# Reading a nanobody interface on a MarR-type protein

The surface this nanobody covers is almost entirely helical. It belongs to an HTH marR-type domain-containing protein from Bacilli and has two parts: a patch of glutamates mixed with aromatic and methionine side chains, and a stretch of the C-terminal helix.

Target sequence: MDLRKLSQLLYQIKIISQEGTALFEKKTGFSLTRYELLMFLSEHGECLQSQIQLEMKIDNAAISRHLKILEEKGYVIRKRNPENNREVFVLLSEKATKELAQCEKDHQNSNNSLCLSLSEKELIELTRLLDKLYQNTDE

Starting nanobody: QWQLVESGGGLVQAGGSLRLSCTASGFPFRYYMMGWYRQTAGNEREWVAFILPNGAAVYADSVKGRFTISRDNAKNTVYLQMNSLKPEDTAVYYCAAYNNYNGKISWGQGTPVTVSS

Every structure and binding outcome described here is computed rather than measured. Residues are numbered sequentially along each chain, with no antibody numbering scheme. Swaps are always in the binder, and each trial is compared with the running best, initially the starting nanobody.

## Trial 1: F50W/Y101I

F50 in CDR2 rests against target I124 and R128. Y101 in CDR3 touches target E36, F40 and M56, and hydrogen-bonds to E43 and the F40 backbone. What consequence does F50W/Y101I have for binding?

Prediction: Binding becomes much weaker, and no reliable pose emerges. Isoleucine cannot make tyrosine's side-chain hydrogen bonds and tryptophan may crowd the helix, so either swap could be responsible.

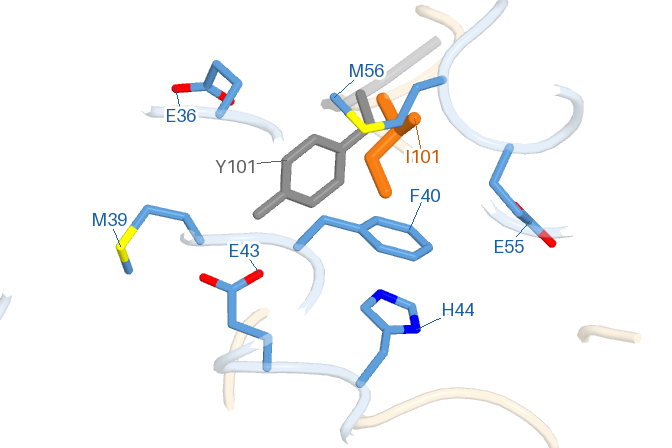
Y101I overlaid on the earlier pose, with the old side chain gray, the new one orange and target residues, including F40 and E43, blue. Only one of the repeated predictions is pictured each time, with dashes for its possible hydrogen bonds; the text counts only contacts that most of the models share.

## Trial 2: P28D

P28 in CDR1 sits against target E43 and H44. Is the P28D variant an upgrade or a downgrade?

Prediction: A large downgrade, with no convincing placement on the target. Aspartate probably loosens a loop that proline stiffens, while bringing negative charge close to target E43.

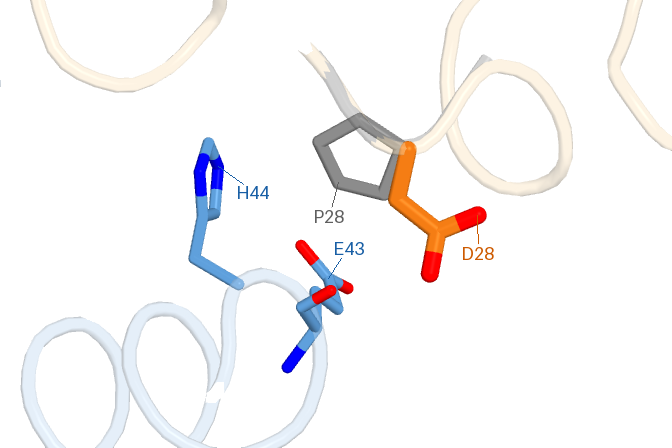
P28D overlaid on the earlier pose beside target E43 and H44.

## Trial 3: Y32Q

Y32 in CDR1 hydrogen-bonds to target H44. How does Y32Q compare with the running best?

Prediction: It probably underperforms, and its pose is uncertain. Glutamine can form hydrogen bonds, but may lack the reach and rigidity needed here.

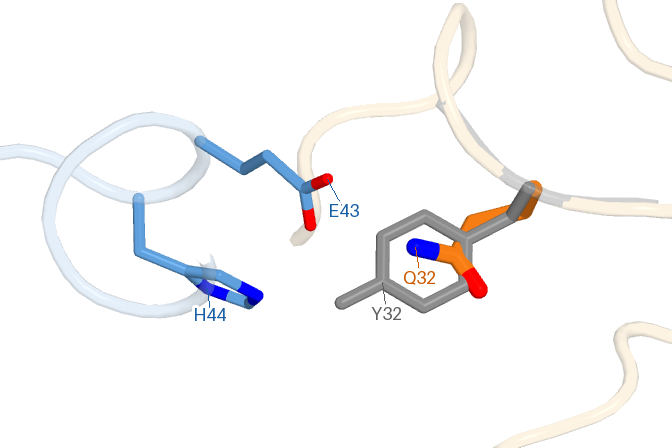
Y32Q overlaid on the earlier pose beside target E43 and H44.

## Trial 4: G103A

G103 in CDR3 only grazes target D131 and Y134. What happens when the binder carries G103A?

Prediction: Binding probably improves. A103 settles against target Y134, and binder N54 gains a hydrogen bond to target E120. The added methyl group plausibly fills a small gap and steadies the loop. G103A is carried forward.

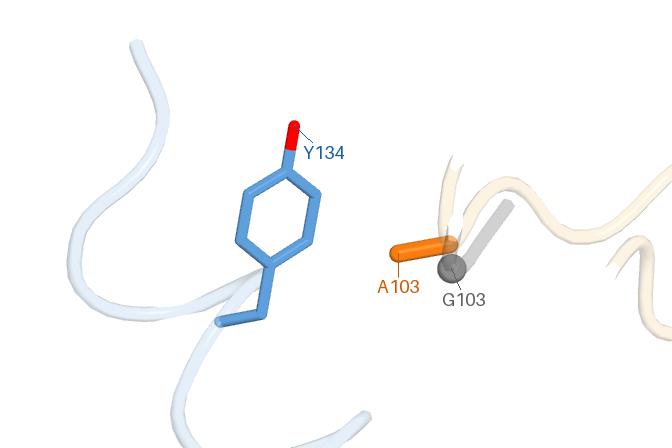
G103A beside target Y134.

## Trial 5: F29V/Y31R

In CDR1, F29 has no lasting contact with the target, while Y31 lies against target E43. What's the verdict on F29V/Y31R?

Prediction: Unfavourable, with weaker binding. V29 makes no steady contact and R31 still meets target E43. Elsewhere, binder Y32 loses its packing against target H44, binder W47 and F50 leave target R128, and W47 moves onto target K121 and I124. This suggests that the nanobody shifts, though neither swap can be singled out.

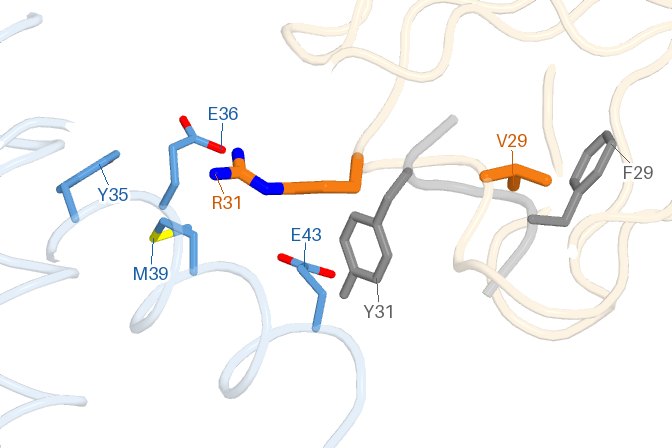
F29V/Y31R with target Y35, E36, M39 and E43.

## Trial 6: Y32F

In the running best, Y32 both leans on target H44 and hydrogen-bonds to it. What does Y32F do to binding?

Prediction: Binding becomes much weaker, with no dependable pose. Phenylalanine lacks only tyrosine's hydroxyl, which points to that hydrogen bond as an anchor.

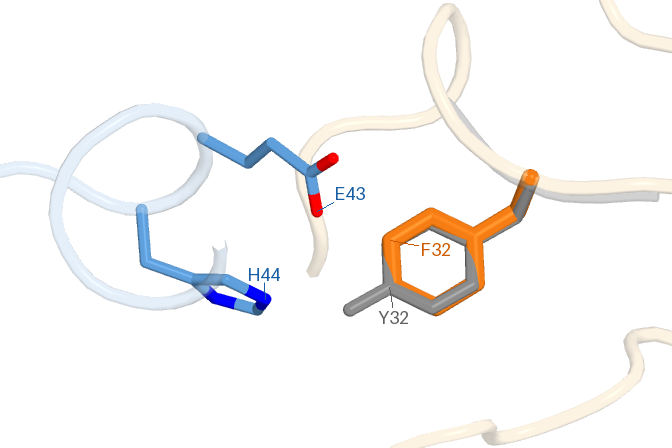
Y32F overlaid on the earlier pose beside target E43 and H44.

## Trial 7: Y32N/I105S

Y32 engages target H44, and I105 in CDR3 touches target D131. Is Y32N/I105S an upgrade or a downgrade?

Prediction: A downgrade. S105 hydrogen-bonds to target D131, but N32 has no stable contact, and binder N99, Y101 and N102 each lose a hydrogen bond. The earlier swaps at position 32 make the missing tyrosine the likelier cause.

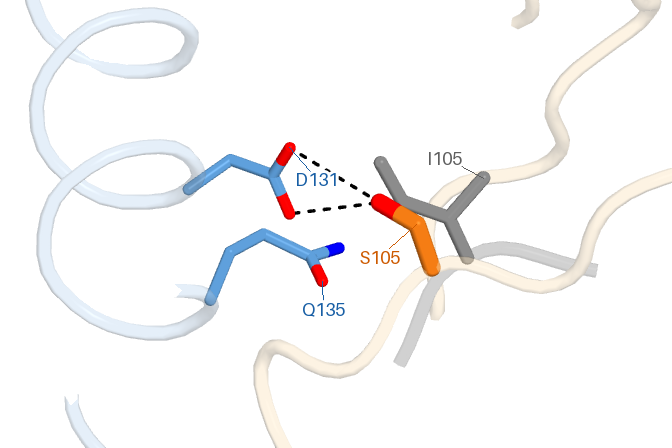
I105S beside target D131 and Q135.

## Trial 8: Y31R

Y31, which lies against target E43, now changes on its own. How does Y31R compare with the running best?

Prediction: It probably underperforms by a wide margin, and no clear pose emerges. A nearby glutamate does not guarantee arginine a useful salt bridge, and the flat ring may simply fit better. The contacts do not explain why the loss is milder alongside F29V.

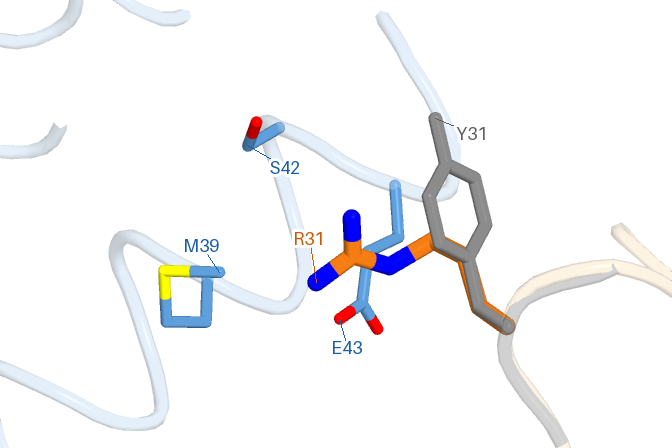
Y31R overlaid on the earlier pose near target M39, S42 and E43.

## Trial 9: M33L/Y101K

M33 in CDR1 brushes target I124 and T127, while Y101 nestles among target E36, F40, E43 and M56. What happens with M33L/Y101K?

Prediction: Binding probably deteriorates sharply, leaving the pose unresolved. Lysine complements the nearby acids, but is unlikely to replace tyrosine's ring and paired hydrogen bonds. M33L may also contribute.

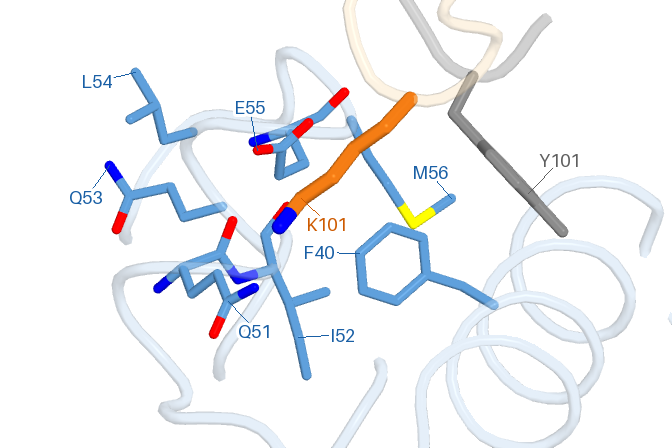
Y101K overlaid on the earlier pose near target F40, E55 and M56.

## Trial 10: N102D

N102 in CDR3 hydrogen-bonds to the backbone of target E55. It also touches target K57 and bonds to it through its own backbone. What's the verdict on N102D?

Prediction: Strongly unfavourable, with no trustworthy pose. Aspartate has nearly the same shape, but lacks the amide that presumably donates a hydrogen bond, and target E55 may repel its charge.

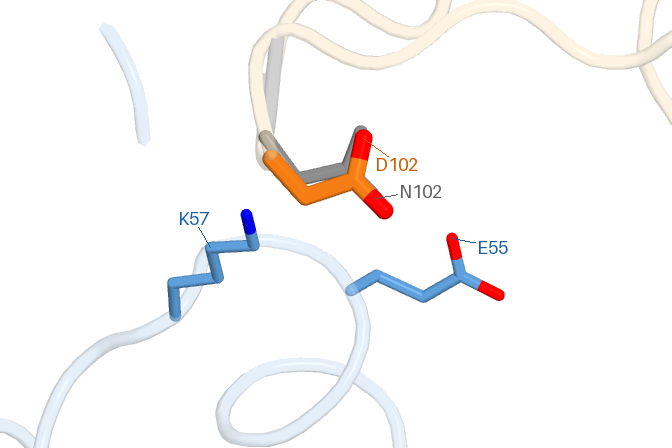
N102D overlaid on the earlier pose beside target E55 and K57.

## Trial 11: N102E

The running best still has N102 bridging target E55 and K57. What consequence does N102E have?

Prediction: Binding becomes much weaker, and the placement is again uncertain. Glutamate reaches farther than aspartate but likewise offers no side-chain donor. Any attraction to target K57 appears insufficient to compensate.

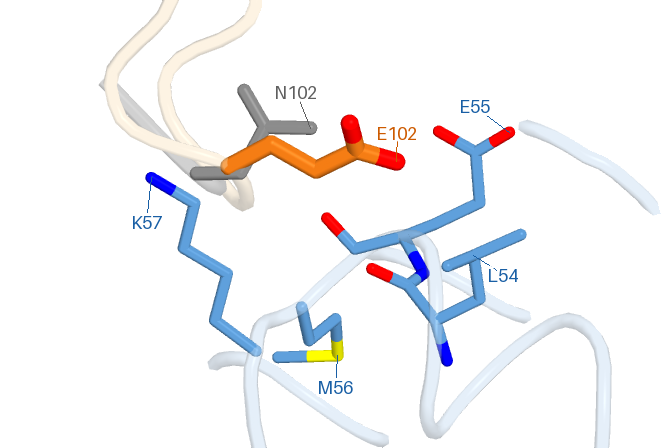
N102E overlaid on the earlier pose near target L54 through K57.

## Trial 12: P28S

P28 remains against target E43 and H44. Is P28S an upgrade or a downgrade?

Prediction: A large downgrade, without a well-defined pose. Serine is neutral, so charge repulsion cannot explain both swaps at this position. Proline's packing or its restraint of the backbone probably matters in itself.

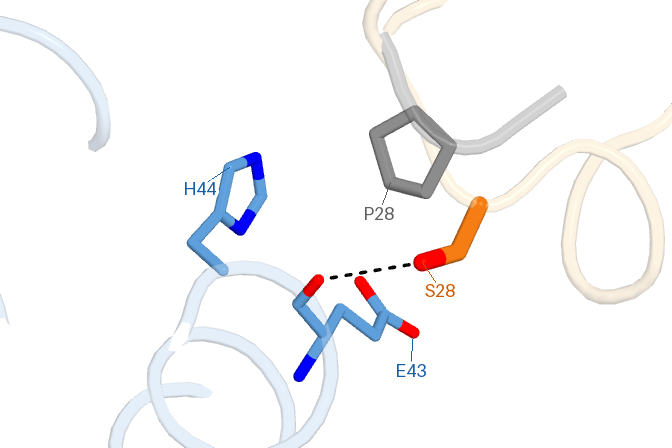
P28S beside target E43 and H44.

## Trial 13: V58D

V58 in CDR2 contacts target K121 and I124. How does V58D compare with the running best?

Prediction: It probably outperforms it. D58 keeps both contacts, and its negative charge may suit target K121, although no salt bridge is evident. V58D joins G103A in the running best.

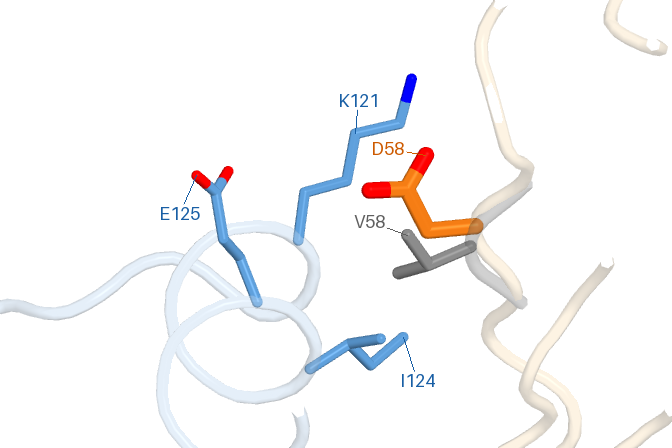
V58D beside target K121, I124 and E125.

## Trial 14: A57G/Y101H

A57 in CDR2 just reaches target I124, while Y101 engages target E36, F40, E43 and M56. What happens when the binder carries A57G/Y101H?

Prediction: Binding probably deteriorates greatly. G57 makes no lasting contact, H101 retains only packing against target F40, and binder Y32 stops leaning on target H44. Histidine seems too short to reproduce tyrosine's bonds, though glycine may also loosen CDR2.

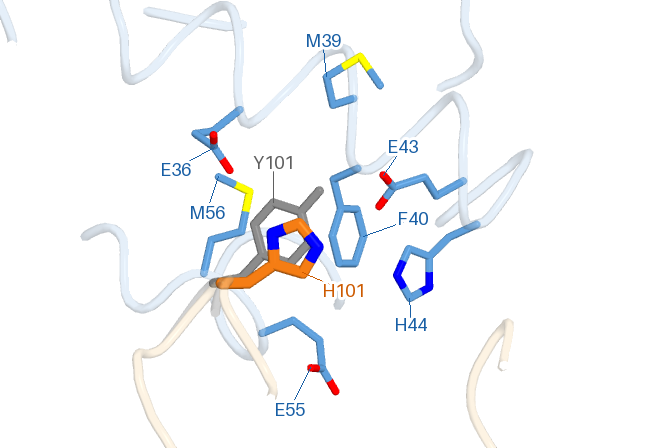
Y101H among target E36, F40, E43 and M56.

## Trial 15: P28D

P28 still touches target E43 and H44, now in a binder carrying V58D/G103A. What's the verdict on P28D here?

Prediction: Unfavourable, with far weaker binding. D28 scarcely reaches target E43, and the hydrogen bonds from binder Y32 to target H44 and from binder N102 to target E55 disappear. Proline may therefore help position residues well beyond its own contact.

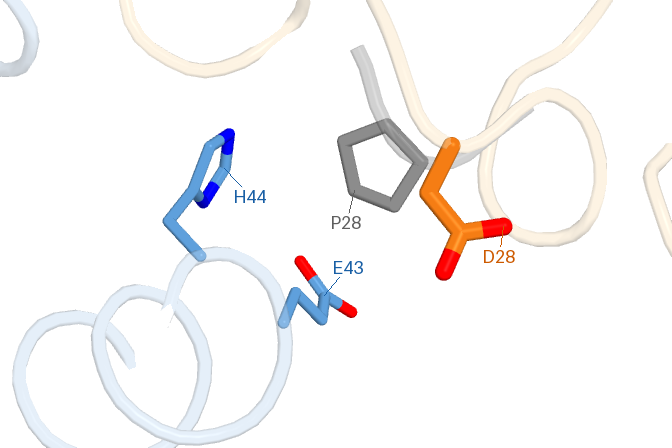
P28D beside target E43 and H44.

## Trial 16: D58Q/Y101S

D58 lies against target K121 and I124, and Y101 occupies the patch around target F40 and E43. Is D58Q/Y101S an upgrade or a downgrade?

Prediction: A severe downgrade, with no credible pose. Serine is probably too small to span tyrosine's contacts, but its effect cannot be separated from the loss of charge at position 58.

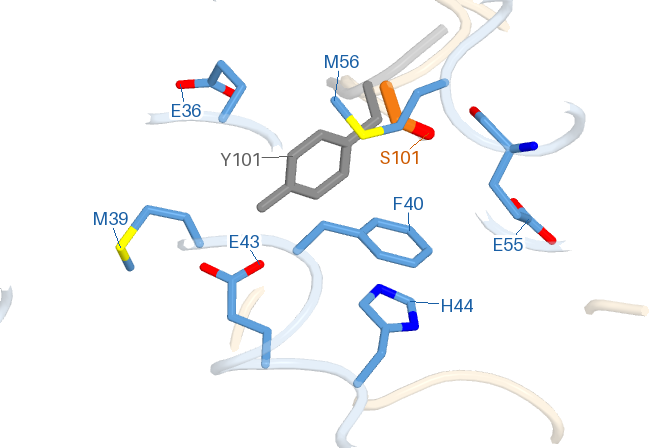
Y101S overlaid on the earlier pose among target E36, F40, E43 and M56.

## Trial 17: Y31F/I105T

Y31 rests on target E43, and I105 on target D131. How does Y31F/I105T compare with the running best?

Prediction: It probably outperforms it. F31 keeps the contact with target E43, T105 hydrogen-bonds to target D131, and binder M33 closes in on target I124. Offering the aspartate a hydroxyl is a plausible benefit, though neither swap is tested alone. Both are carried forward.

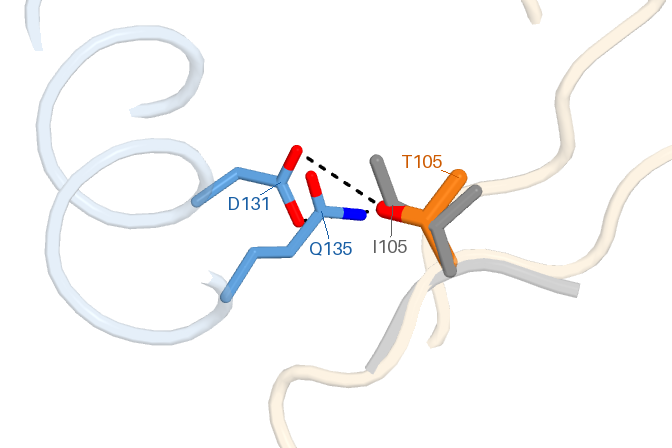
I105T beside target D131 and Q135.

## What this target wants from a binder

The best design overall carries Y31F/V58D/G103A/I105T. It has a confidently modelled interface and is predicted to bind far better than the starting nanobody.

Final sequence: QWQLVESGGGLVQAGGSLRLSCTASGFPFRFYMMGWYRQTAGNEREWVAFILPNGAADYADSVKGRFTISRDNAKNTVYLQMNSLKPEDTAVYYCAAYNNYNAKTSWGQGTPVTVSS

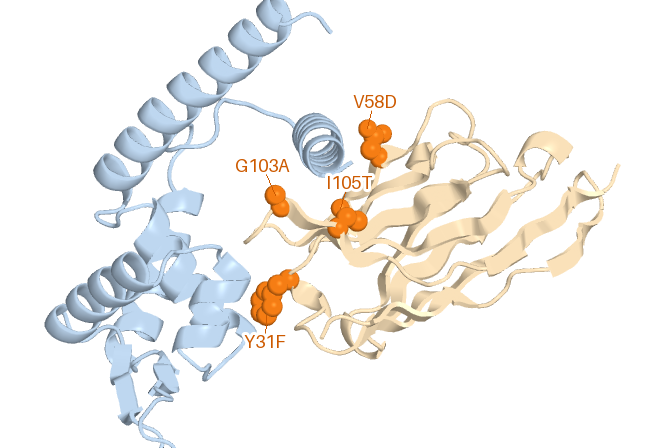
The final complex, with the target pale blue, the binder pale orange and side chains that differ from the start as orange spheres.

On the glutamate-rich patch, the predictions favour precise shape and hydrogen bonding. Binder P28 and Y32 hold the area around target E43 and H44, with an aromatic ring at position 31 alongside. Binder Y101 supplies both a ring and a hydroxyl near target F40, while the neutral amides of binder N99 and N102 engage target E55.

Along the C-terminal helix, binder M33, W47, F50, L52 and Y98 provide packing, though none is tested alone. Here the predictions favour alanine at binder position 103 against target Y134 and aspartate at 58 near target K121. Threonine at 105, facing target D131, is favoured in combination with F31.

The predictions argue against replacing binder P28, removing the hydroxyl of Y32, or placing arginine at 31 or an acid at 102, even with an opposite charge nearby. Every variant lacking Y101 is also predicted to bind far worse, although each carries a second swap.